The surface this nanobody covered in the models lay on HypB, a bacterial protein that helps load nickel into hydrogenase. It was formed by helices and loops, including the stretch at the very start of the chain. All the structures and effects here came from prediction rather than measurement, and real binding may differ.

The target sequence: MHRTAVKKVVLEGVLDANDALAQANRQAFDHAGNFVVNMMSSPGAGKTALLEHTLDRTLGKVRIGVLEGDVQTTLDADRLARFHAPIVQVNTGAGFGGECHLDANMVRSGLAELPLHDIDVLVIENVGNLVCPAEFKVGEDVRVMVYAITEGEEKPLKYPLMFRSADLVLVNKMDLLPHLHFDLEKFLRNLDAVNPGVERILTSAATGRGVDEWCSWLTGRHKD

The starting nanobody: EVQLVESGGGLVQPGGSLRLSCAASGSISSIKSMAWYRQAPGKGRELVAGIVLADITIYADSVKGRFTISRDNAKNTLYLQMNSLRPEDTAVYYCAFGRLNTLNADDFDYWGQGTLVTVSS

Backbone model:
Amino acid sequence: MHRTAVKKVVLEGVLDANDALAQANRQAFDHAGNFVVNMMSSPGAGKTALLEHTLDRTLGKVRIGVLEGDVQTTLDADRLARFHAPIVQVNTGAGFGGECHLDANMVRSGLAELPLHDIDVLVIENVGNLVCPAEFKVGEDVRVMVYAITEGEEKPLKYPLMFRSADLVLVNKMDLLPHLHFDLEKFLRNLDAVNPGVERILTSAATGRGVDEWCSWLTGRHKD
Amino acid sequence: EVQLVESGGGLVQPGGSLRLSCAASGSISSIKSMAWYRQAPGKGRELVAGIVLADITIYADSVKGRFTISRDNAKNTLYLQMNSLRPEDTAVYYCAFGRLNTLNADDFDYWGQGTLVTVSS
């Protein structure tokens, strides 16, 4: 197989077609009154754990629906099912060639299974990858990046598109800080180099740190 | 096929300036990212500065305000202007061109041979 670059050259035509489908998704969301969050992350960053807390803390306040992207399995959707929110899962491996991201077509295929008119906020839990998801619009209003400090300080410089595209960065797993050689100030400077002034919240799903602030951010952007 | 040749390295005193050039031969129409990396003895290769998404310039924290990346499309040449040089800037400097909009070192397609910069009194 040729390098990723050959795949990316063909990708330019794919991105144009994707943008047309993203526009169609946007129109469906606007019609139903949905505020749509594309939740992106590094692998294993804790997106699902944060989303579990989000569903729990917003119950009865904001109607949240979830579209899950997963490469091979339904495990993330199964974890979220206990919160009784509308949830659909799109398996990116089983009919989409093992993609490292959700594209607008995959999102559109999941929308048929969601009661959009009963949802205020749709959270799209994207595949955990620092490269692929940033290139595909899916019709979202905002991009939220979940970043675990276990990944170190330099990733904003190495994956600038992902960090540049974020509207909010959740700096997650802060409970691990005393146990890591992680320089938070250095990370934040690297993040600002790529995305000057981007909003960030320090979080931990394990301790609950910053989760109320994140939930307030999410519900405050609703219908704005 | 793209070949990259760096030049402009040398010995300079602390506080001095150097300008590195990276001349590209071949077609660069498919290039989406360009970068300078450096490698000090016994250390890994690290990003110094890069250009992605056509015009977005990115700098490592250790060089901000002192180094400027630029390009001349007519000459197919990438530059690194290095001012206020410090002994810790001593390294072999490499240019890299890639067909993806990323500054991940593993995703660069073409690398130069490197040019040595030594900063010492």
């Amino acid at each position: 197989m040729h390098r990723t670059a050959v795949k990316k050259v063909v990708l330019e035509g794919v991105l144009d077609a994707n943008d047309a489908l993203a526009q169609a998704n946007r129109q469906a969301f606007d019609h139903a009154g949905n505020f749509v969050v594309n939740m992106m992350s590094s692998p294993g960053a804790g997106k699902t754990a944060l989303l579990e807390h989000t569903l729990d803390r917003t119950l009865g306040k904001v109607r949240i629906g979830v579209l899950e992207g997963d490469v091979q399995t339904t495990l993330d959707a199964d974890r979220l099912a206990r919160f009784h929110a509308p949830i659909v899962q799109v398996n990116t491996g089983a009919g989409f060639g093992g993609e490292c991201h959700l594209d607008a077509n995959m999102v559109r295929s999941g929308l048929a299974e969601l009661p959009l008119h009963d949802i205020d906020v749709l959270v799209i839990e994207n595949v955990g990858n620092l490269v692929c998801p940033a290139e595909f619009k899916v019709g979202e209003d905002v991009r939220v990046m979940v970043y675990a400090i276990t990944e170190g300080e330099e990733k904003p410089l190495k994956y600038p598109l992902m960090f540049r595209s974020a509207d909010l960065v959740l700096v997650n797993k802060m409970d691990l800080l005393p146990h890591l050689h992680f320089d938070l100030e250095k990370f934040l400077r690297n993040l600002d180099a790529v995305n000057p002034g981007v909003e960030r919240i320090l979080t931990s799903a394990a301790t609950g740190r910053g989760v109320d602030e994140w939930c307030s951010w999410l519900t405050g952007r609703h219908k704005d | 096929e793209v070949q990259l040749v760096e030049s402009g390295g040398g010995l300079v005193q602390p506080g001095g300036s150097l300008r590195l050039s990276c001349a590209a031969s071949g077609s660069i129409s498919s290039i989406k990212s360009m970068a300078w990396y450096r490698q000090a003895p016994g250390k890994g290769r690290e990003l110094v500065a890069g250009i992605v998404l056509a015009d977005i310039t990115i700098y490592a924290d250790s060089v901000k305000g002192r180094f400027t990346i630029s390009r001349d499309n007519a000459k197919n040449t990438l530059y690194l202007q290095m001012n206020s040089l410090r002994p810790e800037d001593t390294a072999v400097y490499y240019c890299a061109f890639g067909r993806l909009n990323t500054l991940n070192a593993d995703d660069f397609d073409y690398w130069g041979q490197g040019t040595l910069v030594t900063v010492s009194s």

Residues are numbered sequentially along each chain, with no antibody scheme. The starting design, which the model could not place reliably on HypB, served as the first lead.

## Mutant 1: L53I+T102L

The predicted effect of L53I+T102L on affinity was detrimental. The nanobody's CDR2 leucine became its isomer, and a small polar CDR3 residue became larger and hydrophobic. Neither design had a trustworthy pose, so contacts could not explain the decline. We kept the starting design.

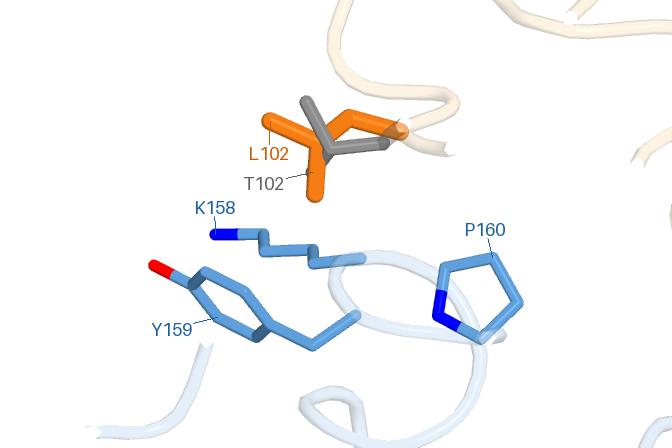
T102L near target K158, Y159 and P160, with the old side chain gray, the new one orange and the target's residues blue. In every panel, a dashed line is a polar contact in that particular model; the discussion ignores those that don't recur across predictions.

## Mutant 2: T102A+A105E

Checked in silico, T102A+A105E looked like a major upgrade. A credible pose emerged, with the nanobody's A102 resting against target Y159, while E105, also in CDR3, found no stable partner. A methyl group may fit beside that aromatic ring better than threonine or leucine, though the two replacements were never separated. This became the current lead.

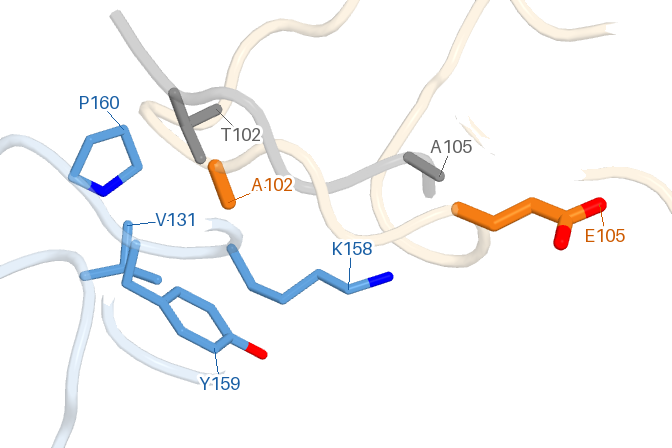
T102A+A105E with target V131, K158, Y159 and P160.

## Mutant 3: S27T+S30T+N101S

The expected consequence of S27T+S30T+N101S was roughly preserved binding. In CDR1, both serines had lacked lasting contacts; T27 now grazed target K7, and T30 stayed free. In CDR3, N101 had leaned on target L161, whereas serine packed against target E135 and hydrogen-bonded to it. Perhaps that was an even trade. The lead stayed.

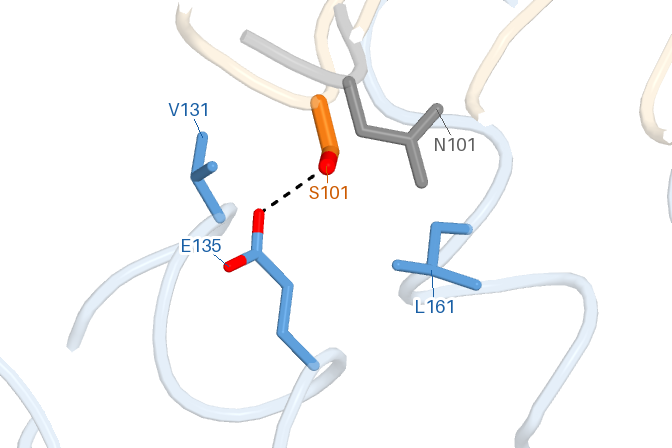
N101S with target V131, E135 and L161.

## Mutant 4: S29R+R99M

For S29R+R99M, the computed effect on affinity was unfavorable. S29 in CDR1 had brushed target T4 and K8, and arginine lost that touch, possibly because a positive charge sits poorly near lysine. In CDR3, methionine reached target V9, where R99 had held no consistent contact. That gain did not rescue the pair, and we kept the lead.

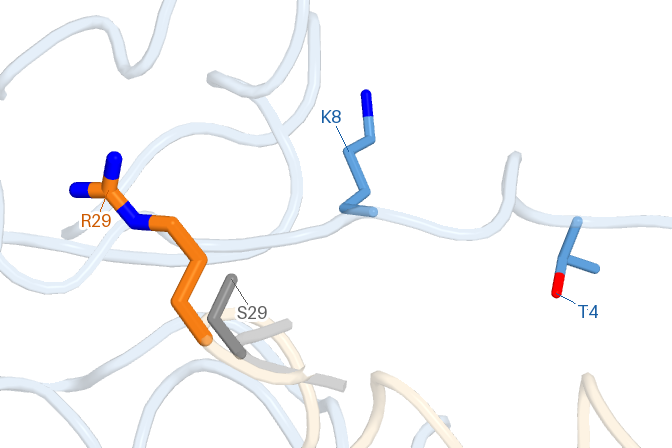
S29R with target T4 and K8.

## Mutant 5: V52A+I56M

In silico, V52A+I56M looked like a wash. Both sites were in CDR2. V52 had packed against target P160, which alanine only skimmed. I56 had covered target P160, L161 and R164; methionine kept R164 and reached V194 instead.

The pose shifted, bringing the nanobody's L47 onto target K158 and its L53 onto P160 and R164, while its K32 left target E135. Gains and losses seemed to cancel, and the lead was unchanged.

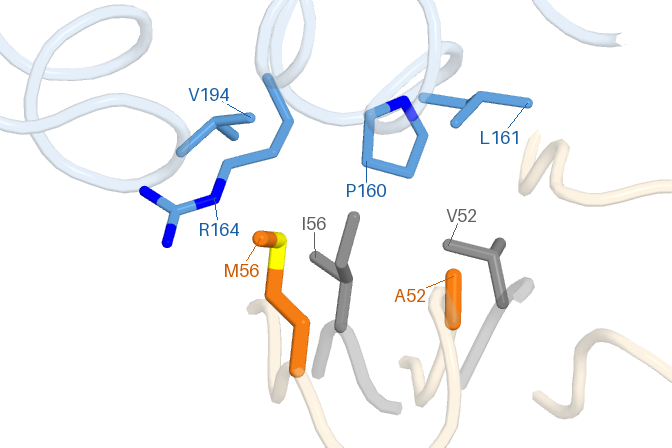
V52A+I56M with target P160, L161, R164 and V194.

## Mutant 6: S30H+I56V

The predicted consequence of S30H+I56V was greatly weakened binding. The model could no longer settle on a pose. S30 in CDR1 had been uninvolved, while I56 in CDR2 had lain across target P160, L161 and R164. Valine may have been too short for that patch, but the histidine could also have been responsible. Neither was retained.

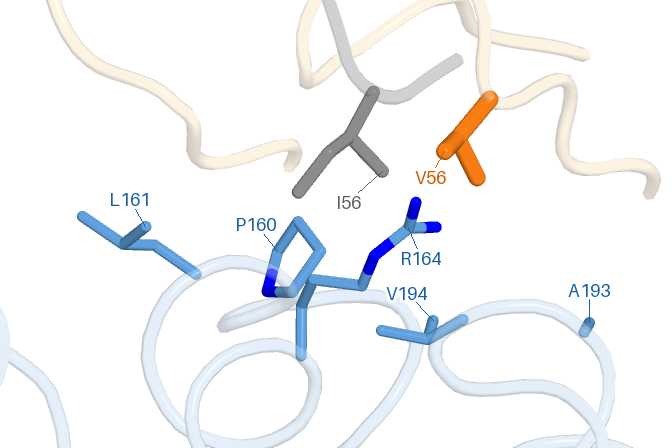
I56V with target P160, L161, R164, A193 and V194.

## Mutant 7: N101E+N104D

The modelled effect of N101E+N104D on affinity was strongly detrimental. In the lead's CDR3, N101 had touched target L161, and N104 had lightly met K158 and Y159. With both acidic, no reliable pose remained. Glutamate at 101 might have been repelled by target E135, and burying either charge would be costly. The lead stood.

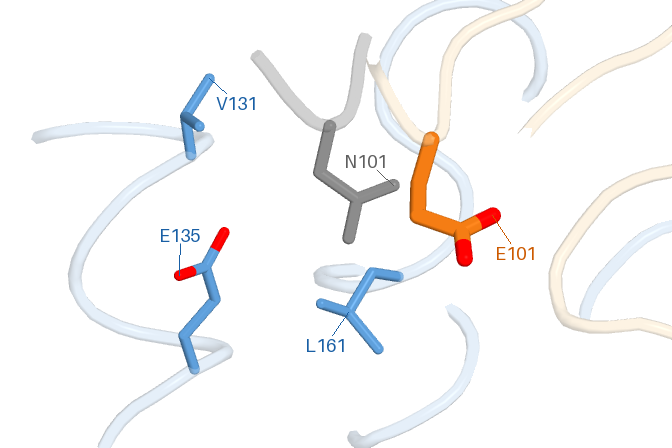
N101E with target V131, E135 and L161.

## Mutant 8: I58V+N101V

On computational inspection, I58V+N101V looked like an upgrade. In CDR2, valine kept the isoleucine's contacts with target L157 and P160. In CDR3, V101 extended the asparagine's contact with L161 to target V131 and E135, suggesting that a compact hydrophobic group suited this spot.

The pose moved too. Framework L47 met target K158 and framework D61 formed a salt bridge with target R189, although the nanobody's K32 came off E135. Credit belonged to the pair, which became the current lead.

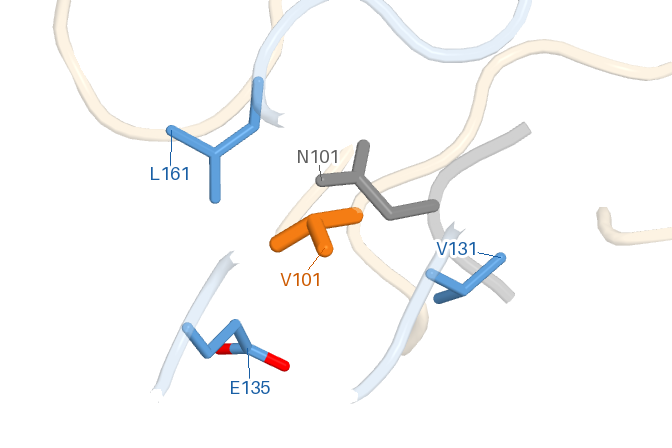
N101V with target V131, E135 and L161.

## Mutant 9: A54R+N104A+F108L

The expected consequence of A54R+N104A+F108L was strengthened binding. Position 54 in CDR2 and position 108 in CDR3 had no regular target partner before or after. N104 had packed against target K158; alanine lay against both K158 and Y159, and the nanobody's D107 gained a hydrogen bond to Y159. A smaller side chain may have let CDR3 sit closer, though it was not tested alone. All three went into the current lead.

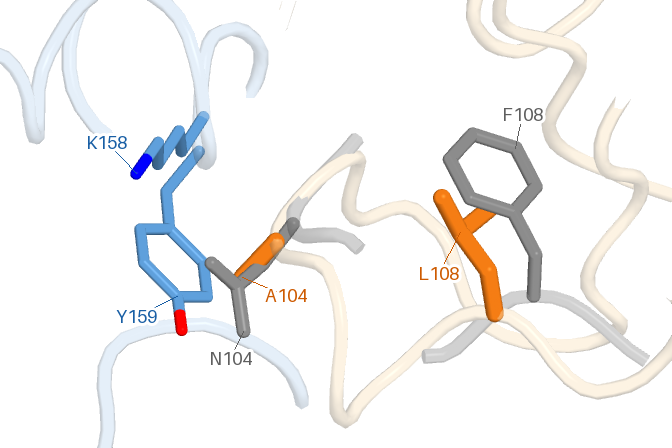
N104A+F108L with target K158 and Y159.

## Mutant 10: L100N+L108W

The effect of L100N+L108W on affinity was predicted to be severely detrimental. In CDR3, L100 had made glancing contact with target R3, K8 and V131, which asparagine gave up. Position 108 still stayed off the target.

The pose shifted, costing the nanobody K32's hydrogen bond to the target's V10 backbone, L47's packing with L157 and D61's salt bridge with R189. These leucines may have helped shape the loop, and we kept both.

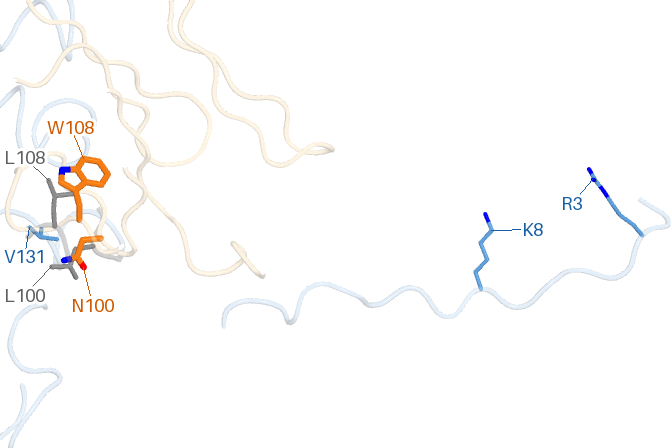
L100N+L108W with target R3, K8 and V131.

## Mutant 11: V58L+V101Y+L108F

Checked in silico, V58L+V101Y+L108F looked like a steep downgrade. In CDR2, L58 added target V194 to the valine's partners, L157 and P160. In CDR3, Y101 still met target E135 and L161, and position 108 remained uninvolved. Elsewhere, however, the nanobody's L53 lost L161 and its I56 lost P160. The extra bulk may have pushed CDR2 away. The lead held.

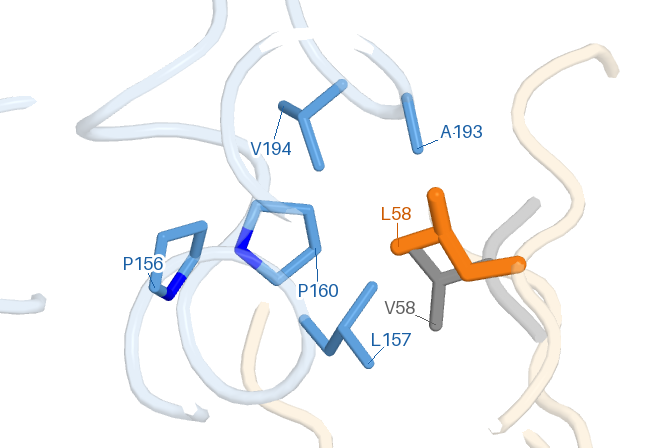
V58L with target P156, L157, P160, A193 and V194.

## Mutant 12: R99W+V101W

The computed consequence of R99W+V101W, both in CDR3, was weakened binding. R99 by now packed against target V9, whereas tryptophan only grazed T4 and K8. W101 kept target E135 and L161, but the nanobody's K32 lost its salt bridge with E135, and L53 again lost L161. A large ring at 101 plausibly crowded its neighbors. We left the lead unchanged.

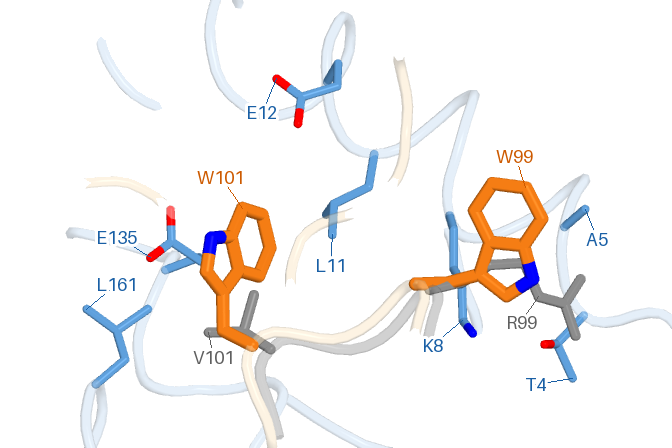
R99W+V101W with target T4, K8, E135 and L161.

## Mutant 13: L53S+V101Y+A104L

The expected effect of L53S+V101Y+A104L on affinity was heavily detrimental. The nanobody took a different pose. In CDR2, serine lost the leucine's contact with target L161. In CDR3, Y101 kept L161 but lost E135. L104 abandoned target Y159, packed against E154, L157 and K158, and made a backbone-to-backbone hydrogen bond with L157. These new contacts apparently could not replace the old fit, and the lead remained.

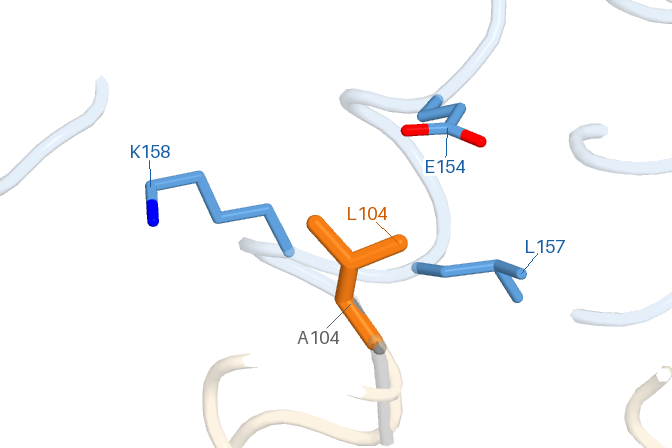
A104L with target E154, L157 and K158, the old binder laid onto the new pose.

## Mutant 14: V52M+V58K+R99W

In silico, V52M+V58K+R99W looked like a major downgrade. No dependable pose survived. The lead's CDR2 valines had both touched target P160, V58 also met L157, and R99 in CDR3 had rested on V9. Lysine on that hydrophobic patch was a reasonable suspect, but all three changed together. None was carried forward.

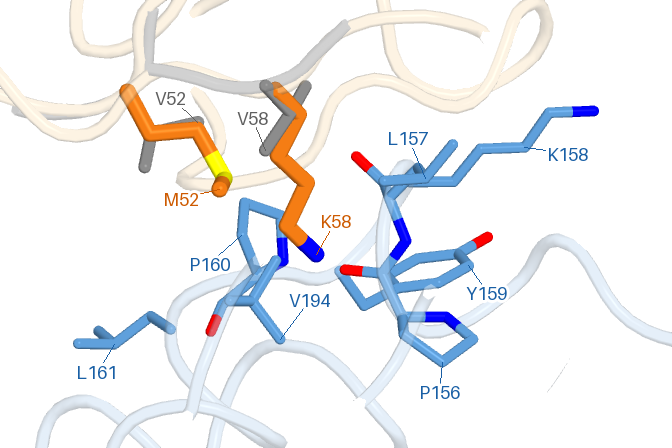
V52M+V58K with target L157, P160, L161 and V194, the mutant laid onto the earlier design's pose.

## What the predictions favored

The best design was mutant 9, carrying A54R+I58V+N101V+T102A+N104A+A105E+F108L. It had a confidently modelled interface and was predicted to bind far better than the start.

Its sequence: EVQLVESGGGLVQPGGSLRLSCAASGSISSIKSMAWYRQAPGKGRELVAGIVLRDITVYADSVKGRFTISRDNAKNTLYLQMNSLRPEDTAVYYCAFGRLVALAEDDLDYWGQGTLVTVSS

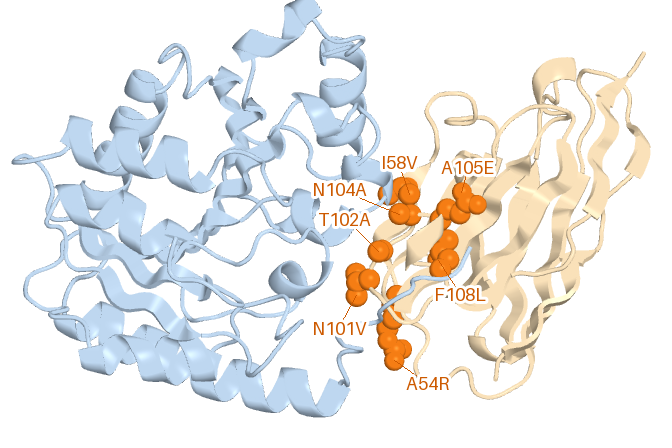
The whole final complex, with the target pale blue, the binder pale orange and side chains that differ from the start as orange spheres.

The predictions favored covering target L157 through L161 with modest aliphatic side chains. The nanobody's L47, V52, L53, I56 and V58 supplied these from the framework and CDR2. In CDR3, V101 met target E135 and L161, small alanines at 102 and 104 lay against Y159, and L103 packed against K158 and P160 while pairing its backbone with that of K158.

Around this core, the models favored complementary charges: nanobody K32 with target E135, D61 with R189, and D107 with R3. K32 also bonded to the target's V10 backbone and D107 to Y159, while the nanobody's R99 and D106 rested on V9 and M1.

Since replacements always came in groups, the cautions remained inferences. The predictions argued against aromatic bulk at 101, leucine at 102 or 104, acids at 101 and 104, leucine or lysine at 58, and trimming L53 or I56 or making L100 polar. They favored compact side chains that left their neighbors' contacts intact.